The target is a DUF1579 domain-containing protein from Leptospira, possibly a single domain of it, and the binder is a 67-residue minibinder. All structures and outcomes here come from computer prediction, and real binding may differ.

Target sequence: MKRTLKTTALSLILLALVACSTEKQVSETDANNNLIMGLLAGQVSESSKDFTLNGVWNSFTGNATTLDTITTFSAKYGSKGLQLDDSTAFGGFSSCYIIIEFNNAEGSFITQNPENNGGCFAGDTNKGKYNKVFFFKNTAKDNSYWLCTVAFGKTYDAAKAQTDTSTRTNPGSSGCGASAFSRYDKKT

Starting design: MVEEVEVELEDGSLKTGKMKIKENLLYLGVELDGKKVMFIFDYDKSLPLEKYSFVIENDKAKLVKKN

The binder lays its strands against the target's loops and sheet. Binder V2, K18, K20, Y27 and M38 gather around target F90, while L25 and I40 rest on target F152. Binder K22 forms a salt bridge with target D68, and E23 hydrogen-bonds to target T149 and S182. Mutations always refer to the binder, and each trial is built on and compared with the running best, initially this design.

Q: In trial 1, what does D42->E do, given that D42 only grazes target F152 and K154?

A: The variant is predicted to bind better and becomes the running best. E42 packs against F152, probably because its extra methylene reaches the ring while keeping the same charge.

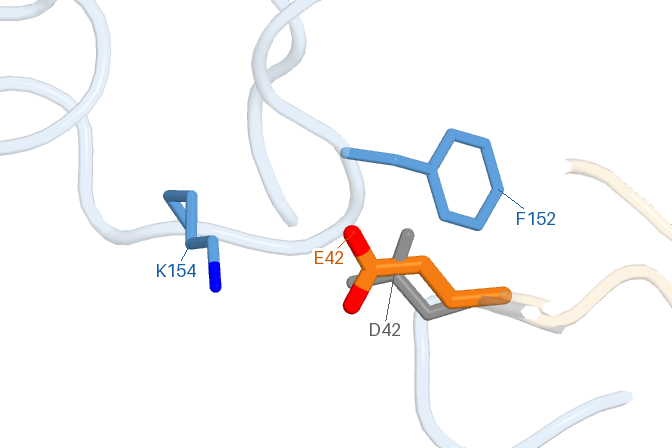
D42->E beside target F152 and K154, with the old side chain gray, the new one orange and target residues blue. In every panel, a dashed line is a polar contact in that particular model; the text goes by what most predictions agree on, which may be fewer bonds.

Q: Trial 2 makes K22->Y, E23->L and Y27->A. K22 pairs with target D68, E23 bonds to target T149 and S182, and Y27 lies on target F90. What follows?

A: The calculation strongly disfavors the set and finds no reliable binding arrangement. Removing two charged groups and an aromatic ring plausibly undoes several anchors, though their shares cannot be separated.

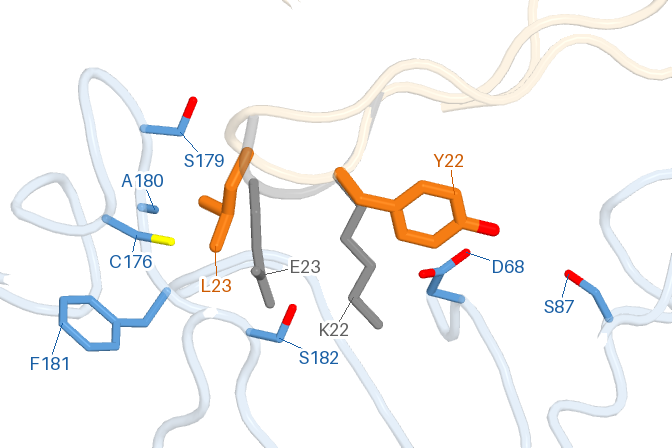
K22->Y and E23->L, overlaid on the running best's pose near target D68, C176 and S182.

Q: Trial 3 tries K60->V, where the lysine just brushes target T125. How does it compare?

A: Predicted binding is about the same, so K60 stays. Valine packs on T125, but a backbone hydrogen bond between binder M38 and target G123 disappears, perhaps offsetting the gain.

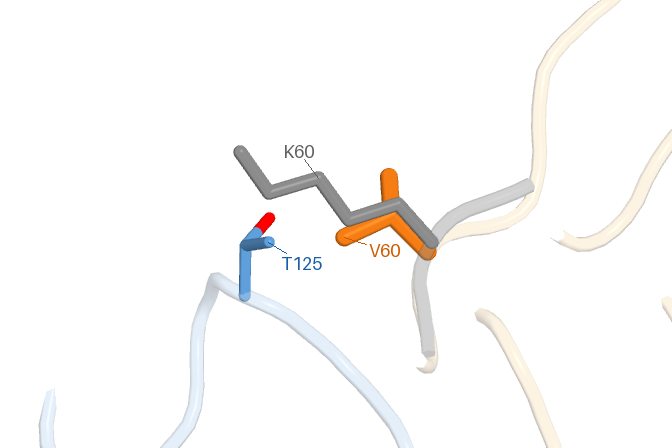
K60->V beside target T125.

Q: Trial 4 combines K22->R, G29->A, K36->P and D59->E. K22 bonds to target S59 and D68, and K36 to the backbone of target G91. G29 skims target F90 and F93, and D59 skims target G123 and D124. What is the result?

A: The variant is predicted to bind worse and is dropped. R22 reaches target Y184, A29 packs on F93 and E59 pairs with target K127, but the D68 salt bridge and the G91 bond are gone. Proline, which lacks a backbone NH and suits strands poorly, is one suspect.

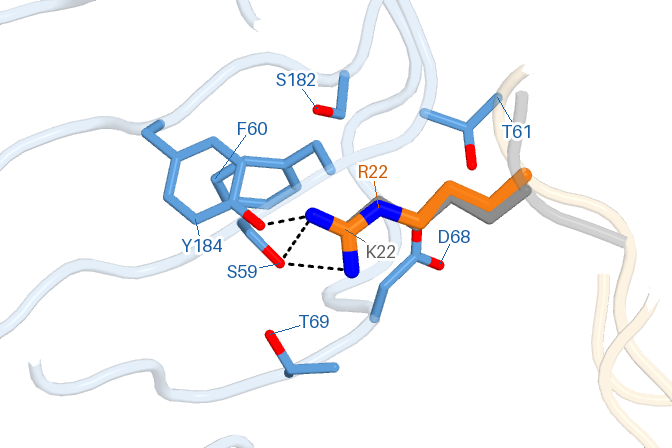
K22->R among target S59, D68, S182 and Y184.

Q: Trial 5 groups K22->R with N24->H, M38->V and A61->F. K22 pairs with target D68, N24 bonds to the backbone of target C176, M38 covers target F90, F93 and S94, and A61 has no lasting contact. How does this combination fare?

A: The calculation favors it, and all four mutations enter the running best. R22 forms salt bridges with target D68 and D85 and a hydrogen bond to Y184, as arginine's broad charged tip allows. H24 bonds to the backbone of target T149, V38 stays on both phenylalanines, and F61 makes no stable contact. Binder Y27 also gains a bond to target Y97. No single mutation can be credited, and K22->R evidently does not guarantee a gain.

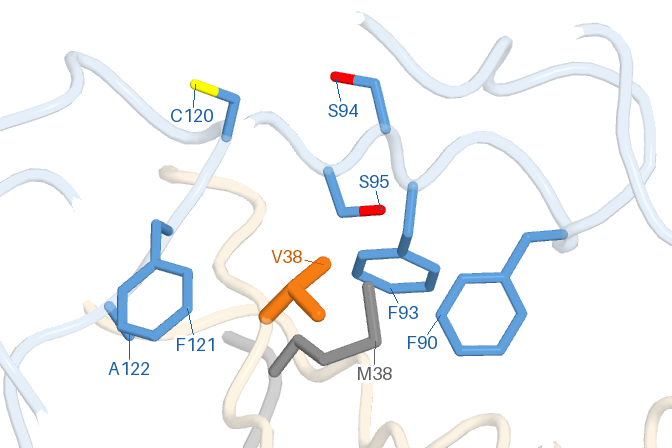
M38->V beside target F90, F93 and A122.

Q: Trial 6 makes V2->Y, F41->M and N58->Q. V2 packs on target F90, F41 lightly meets target D124, N126 and F152, and N58 has no regular partner. What happens?

A: This variant is predicted to bind better and takes over as the running best. Y2 covers F90 and G91, binder M1 forms a backbone bond with target L67, and binder K18 bonds to the G91 backbone. M41 and Q58 add little contact, so the larger ring at position 2 is a plausible but unproven cause.

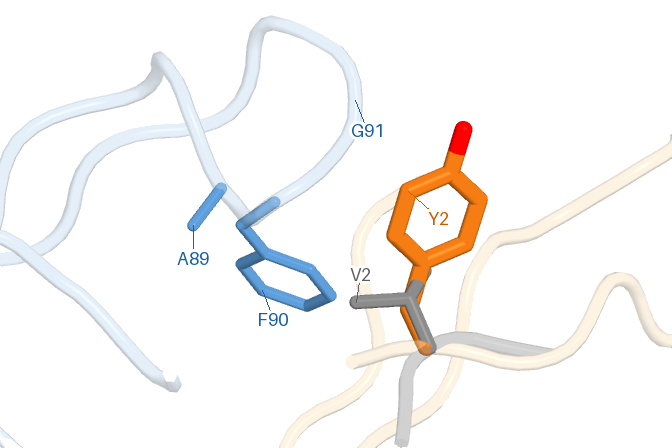
V2->Y beside target A89, F90 and G91.

Q: In trial 7, K20->V replaces a lysine that packs on target F90 and bonds to the backbone of target D68. What is the effect?

A: Predicted binding is worse, so K20 is retained. Valine still touches F90 but cannot make the side-chain hydrogen bond, and the bonds from binder M1 to target L67 and binder R22 to target S59 also vanish. The lysine seems to help seat this edge.

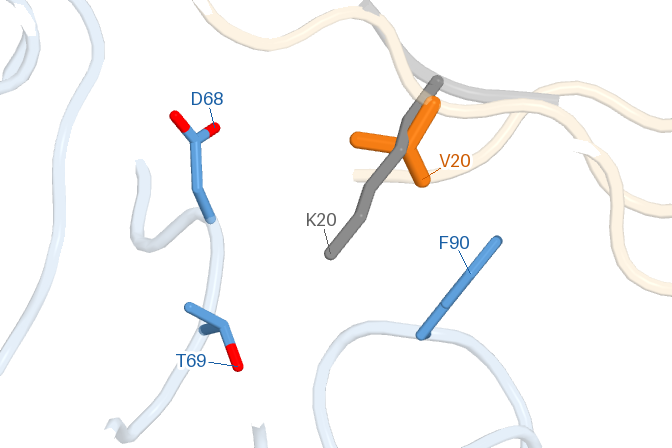
K20->V near target D68, T69 and F90.

Q: Trial 8 tests K35->Q at a position with no consistent target contact. What changes?

A: The calculation is essentially indifferent, and K35 stays. Glutamine touches target G118, apparently too peripheral a contact to matter.

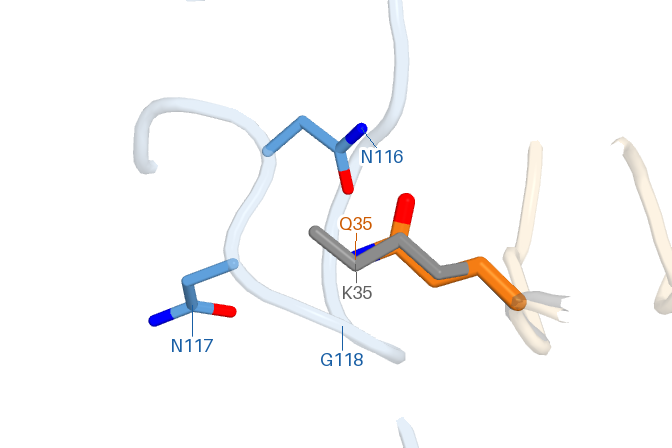
K35->Q near target N116, N117 and G118.

Q: Trial 9 brings L25->D, Y27->Q and M41->E. L25 packs on target T149 and F152, Y27 meets target F90 and Y97, and M41 grazes F152. How does it turn out?

A: It is predicted to bind far worse, with no trustworthy pose, and is discarded. Polar and acidic groups now replace largely nonpolar ones facing aromatic rings, and burying them would probably be costly.

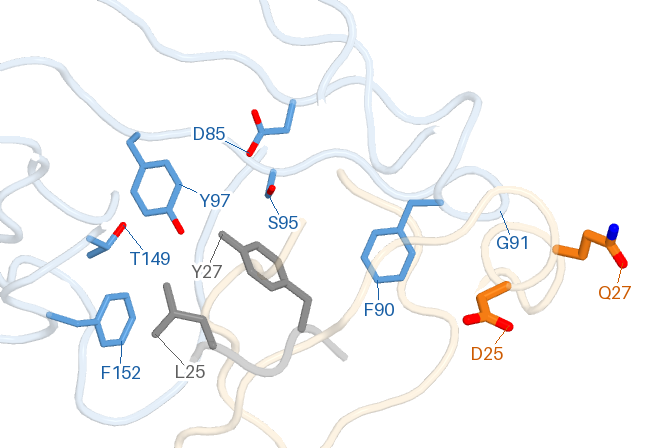
Y27->Q and L25->D, overlaid on the running best's pose near target F90, Y97, T149 and F152.

Q: Trial 10 makes K20->R, E23->Y and E31->P. K20 contacts target D68 and F90, E23 bonds to target T149, S179 and S182, and E31 skims target F93. What does the calculation say?

A: It strongly disfavors the variant and cannot place it with confidence, so the running best stands. Tyrosine may be too bulky for the glutamate's niche, though the strand proline or the arginine could also be responsible.

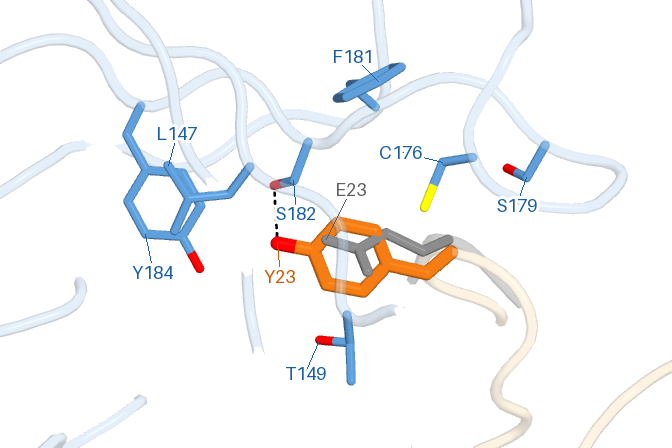
E23->Y among target L147, T149, C176 and S182.

Q: Trial 11 tries K20->M, H24->G and V37->Y. K20 bonds to the backbone of target D68, H24 to that of target T149, and V37 is marginally in touch with target F93. What results?

A: The set is disfavored and left behind. M20 packs on D68 and F90 without the hydrogen bond, G24 bonds to target S179 instead of T149, and Y37 remains marginal. Binder E23 also loses its bond to the T149 backbone. As in trial 7, nonpolar packing seems a poor substitute for the lysine's amine, although the glycine may contribute.

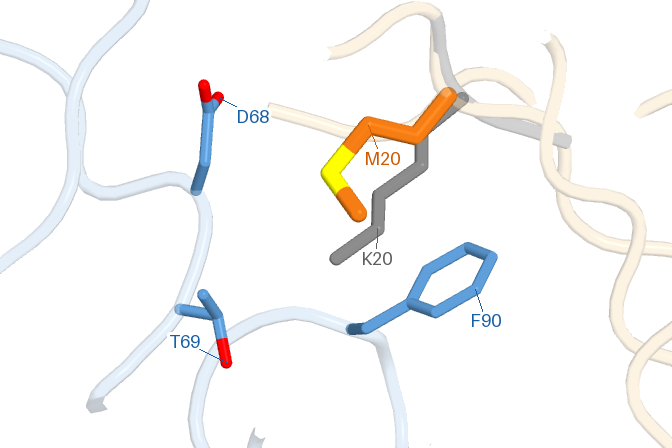
K20->M near target D68, T69 and F90.

Q: Trial 12 makes L28->W, where the leucine hardly touches target F90. What is expected?

A: The variant is predicted to bind far worse, and L28 stays. W28 has no persistent target contact, yet binder M1, K20 and R22 lose their links to target L67, D68 and D85, respectively. Direct contacts do not explain this, but the large ring may distort the binder's own fold.

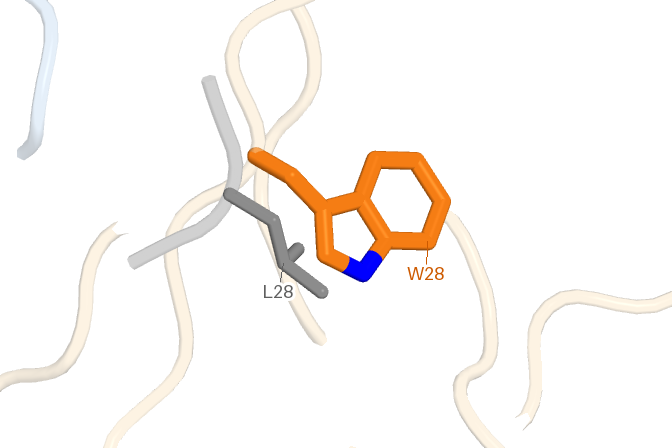
L28->W, with no target residue close enough to be drawn.

Q: In trial 13, K18->Y replaces a lysine that lies across target F90, G91 and F93 and bonds to the G91 backbone. How does it do?

A: The calculation disfavors it, so K18 remains. Tyrosine keeps both phenylalanine contacts but loses G91, and binder K20 loses its bond to target D68. Lysine probably fits because it offers both a nonpolar stem and a hydrogen-bonding tip on a flexible chain.

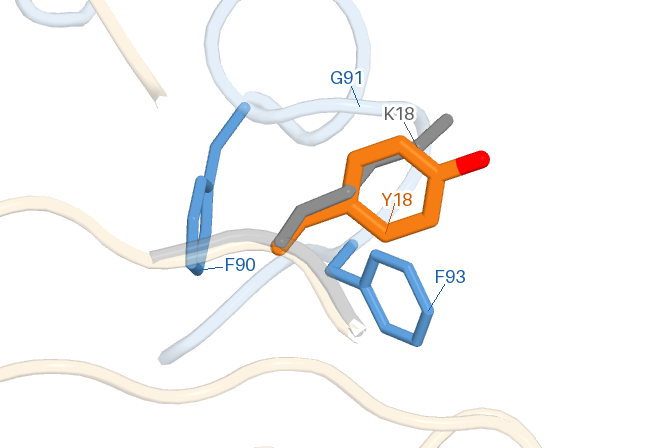
K18->Y beside target F90, G91 and F93.

Q: Trial 14 combines K18->F, K35->R, I40->L and F61->W. K18 bonds to target G91, I40 packs on target Y97 and F152, and K35 and F61 have no fixed partners. What is the outcome?

A: Predicted binding is far worse, and none is kept. L40 adds contact with target F121, R35 grazes target N117, and W61 finds no partner. F18 loses the G91 bond, and binder M1 and K20 lose their bonds too. This echoes trial 13, though the other mutations may deepen the drop.

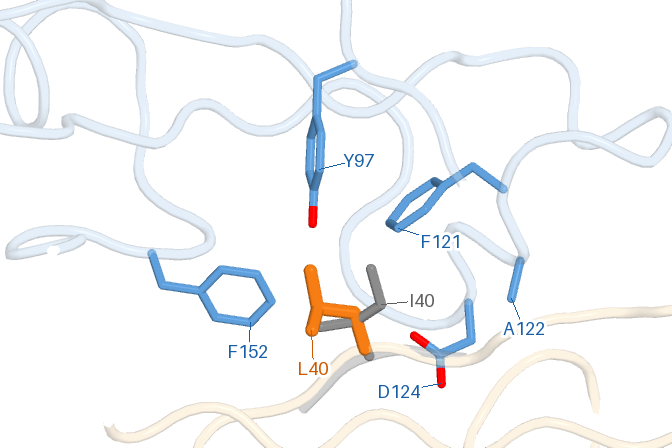
I40->L among target Y97, F121 and F152.

Q: Trial 15 makes Y2->R, K35->L, K36->R and V38->M. Y2 covers target F90 and G91, K35 has no lasting contact, K36 meets target G92 and F93, and V38 packs on target F90, F93 and S95. What follows?

A: The calculation strongly disfavors the set, leaving the running best unchanged. R36 preserves the lysine's contacts and L35 makes no steady ones, but R2 only brushes target D68 and M38 retains just F93. Binder K18 also lets go of G91. Weaker coverage of the F90 loop is a likely cause.

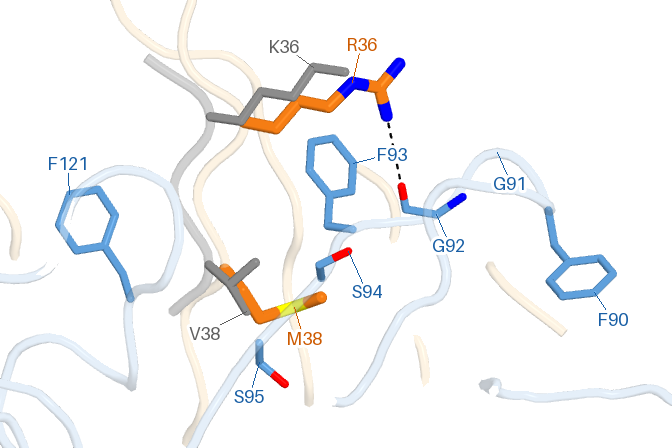
V38->M and K36->R beside target F90, G92, F93 and S95.

Q: Trial 16 makes E23->R, E31->Q, F39->L and K45->V. E23 bonds to target T149, S179 and S182, E31 skims target F93, F39 rests on target G123 and D124, and K45 on target A178. How does it compare?

A: It is predicted to bind far worse, yields no dependable pose and is not adopted. Arginine cannot accept hydrogen bonds as a carboxylate does, which may matter most, but position 23 is never changed alone.

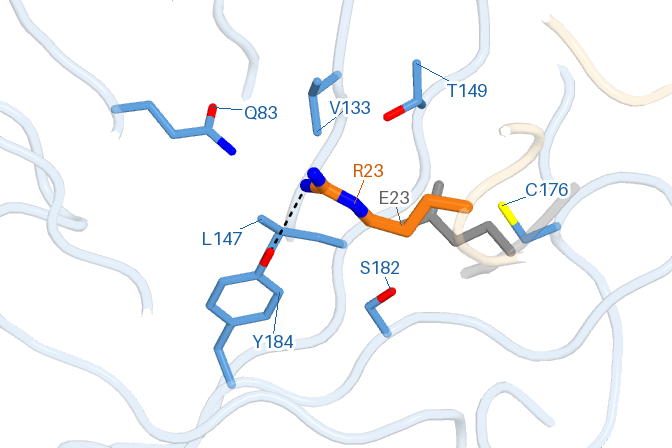
E23->R among target L147, T149, C176 and S182.

The best design overall comes from trial 6 and carries V2->Y, K22->R, N24->H, M38->V, F41->M, D42->E, N58->Q and A61->F. It is predicted to bind far better than the start, with a confidently modelled interface.

Final design: MYEEVEVELEDGSLKTGKMKIREHLLYLGVELDGKKVVFIMEYDKSLPLEKYSFVIEQDKFKLVKKN

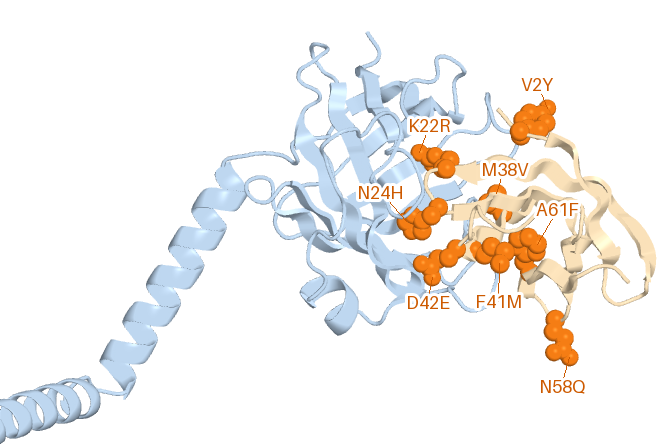
The final complex, with the target pale blue, the binder pale orange and side chains that differ from the start as orange spheres.

For this target, the predictions favor covering the F90 to F93 loop with aromatic or compact nonpolar side chains, here binder Y2, Y27 and V38, flanked by lysines at 18, 20 and 36 that bond to the target's backbone. At target F152 they favor nonpolar binder L25 and I40, with glutamate rather than aspartate at 42. The polar anchors are binder R22, reaching target S59, D85 and Y184, and binder E23, bonding to target T149 and S182, with H24 alongside.

The predictions disfavor rings at binder position 18, nonpolar residues at 20 and tryptophan at 28. On the weaker evidence of combined mutations, they also disfavor replacing E23, putting prolines in strands and placing charges at 2 or 25. Binder positions 35 and 60 tolerate the single changes tried, with no predicted gain.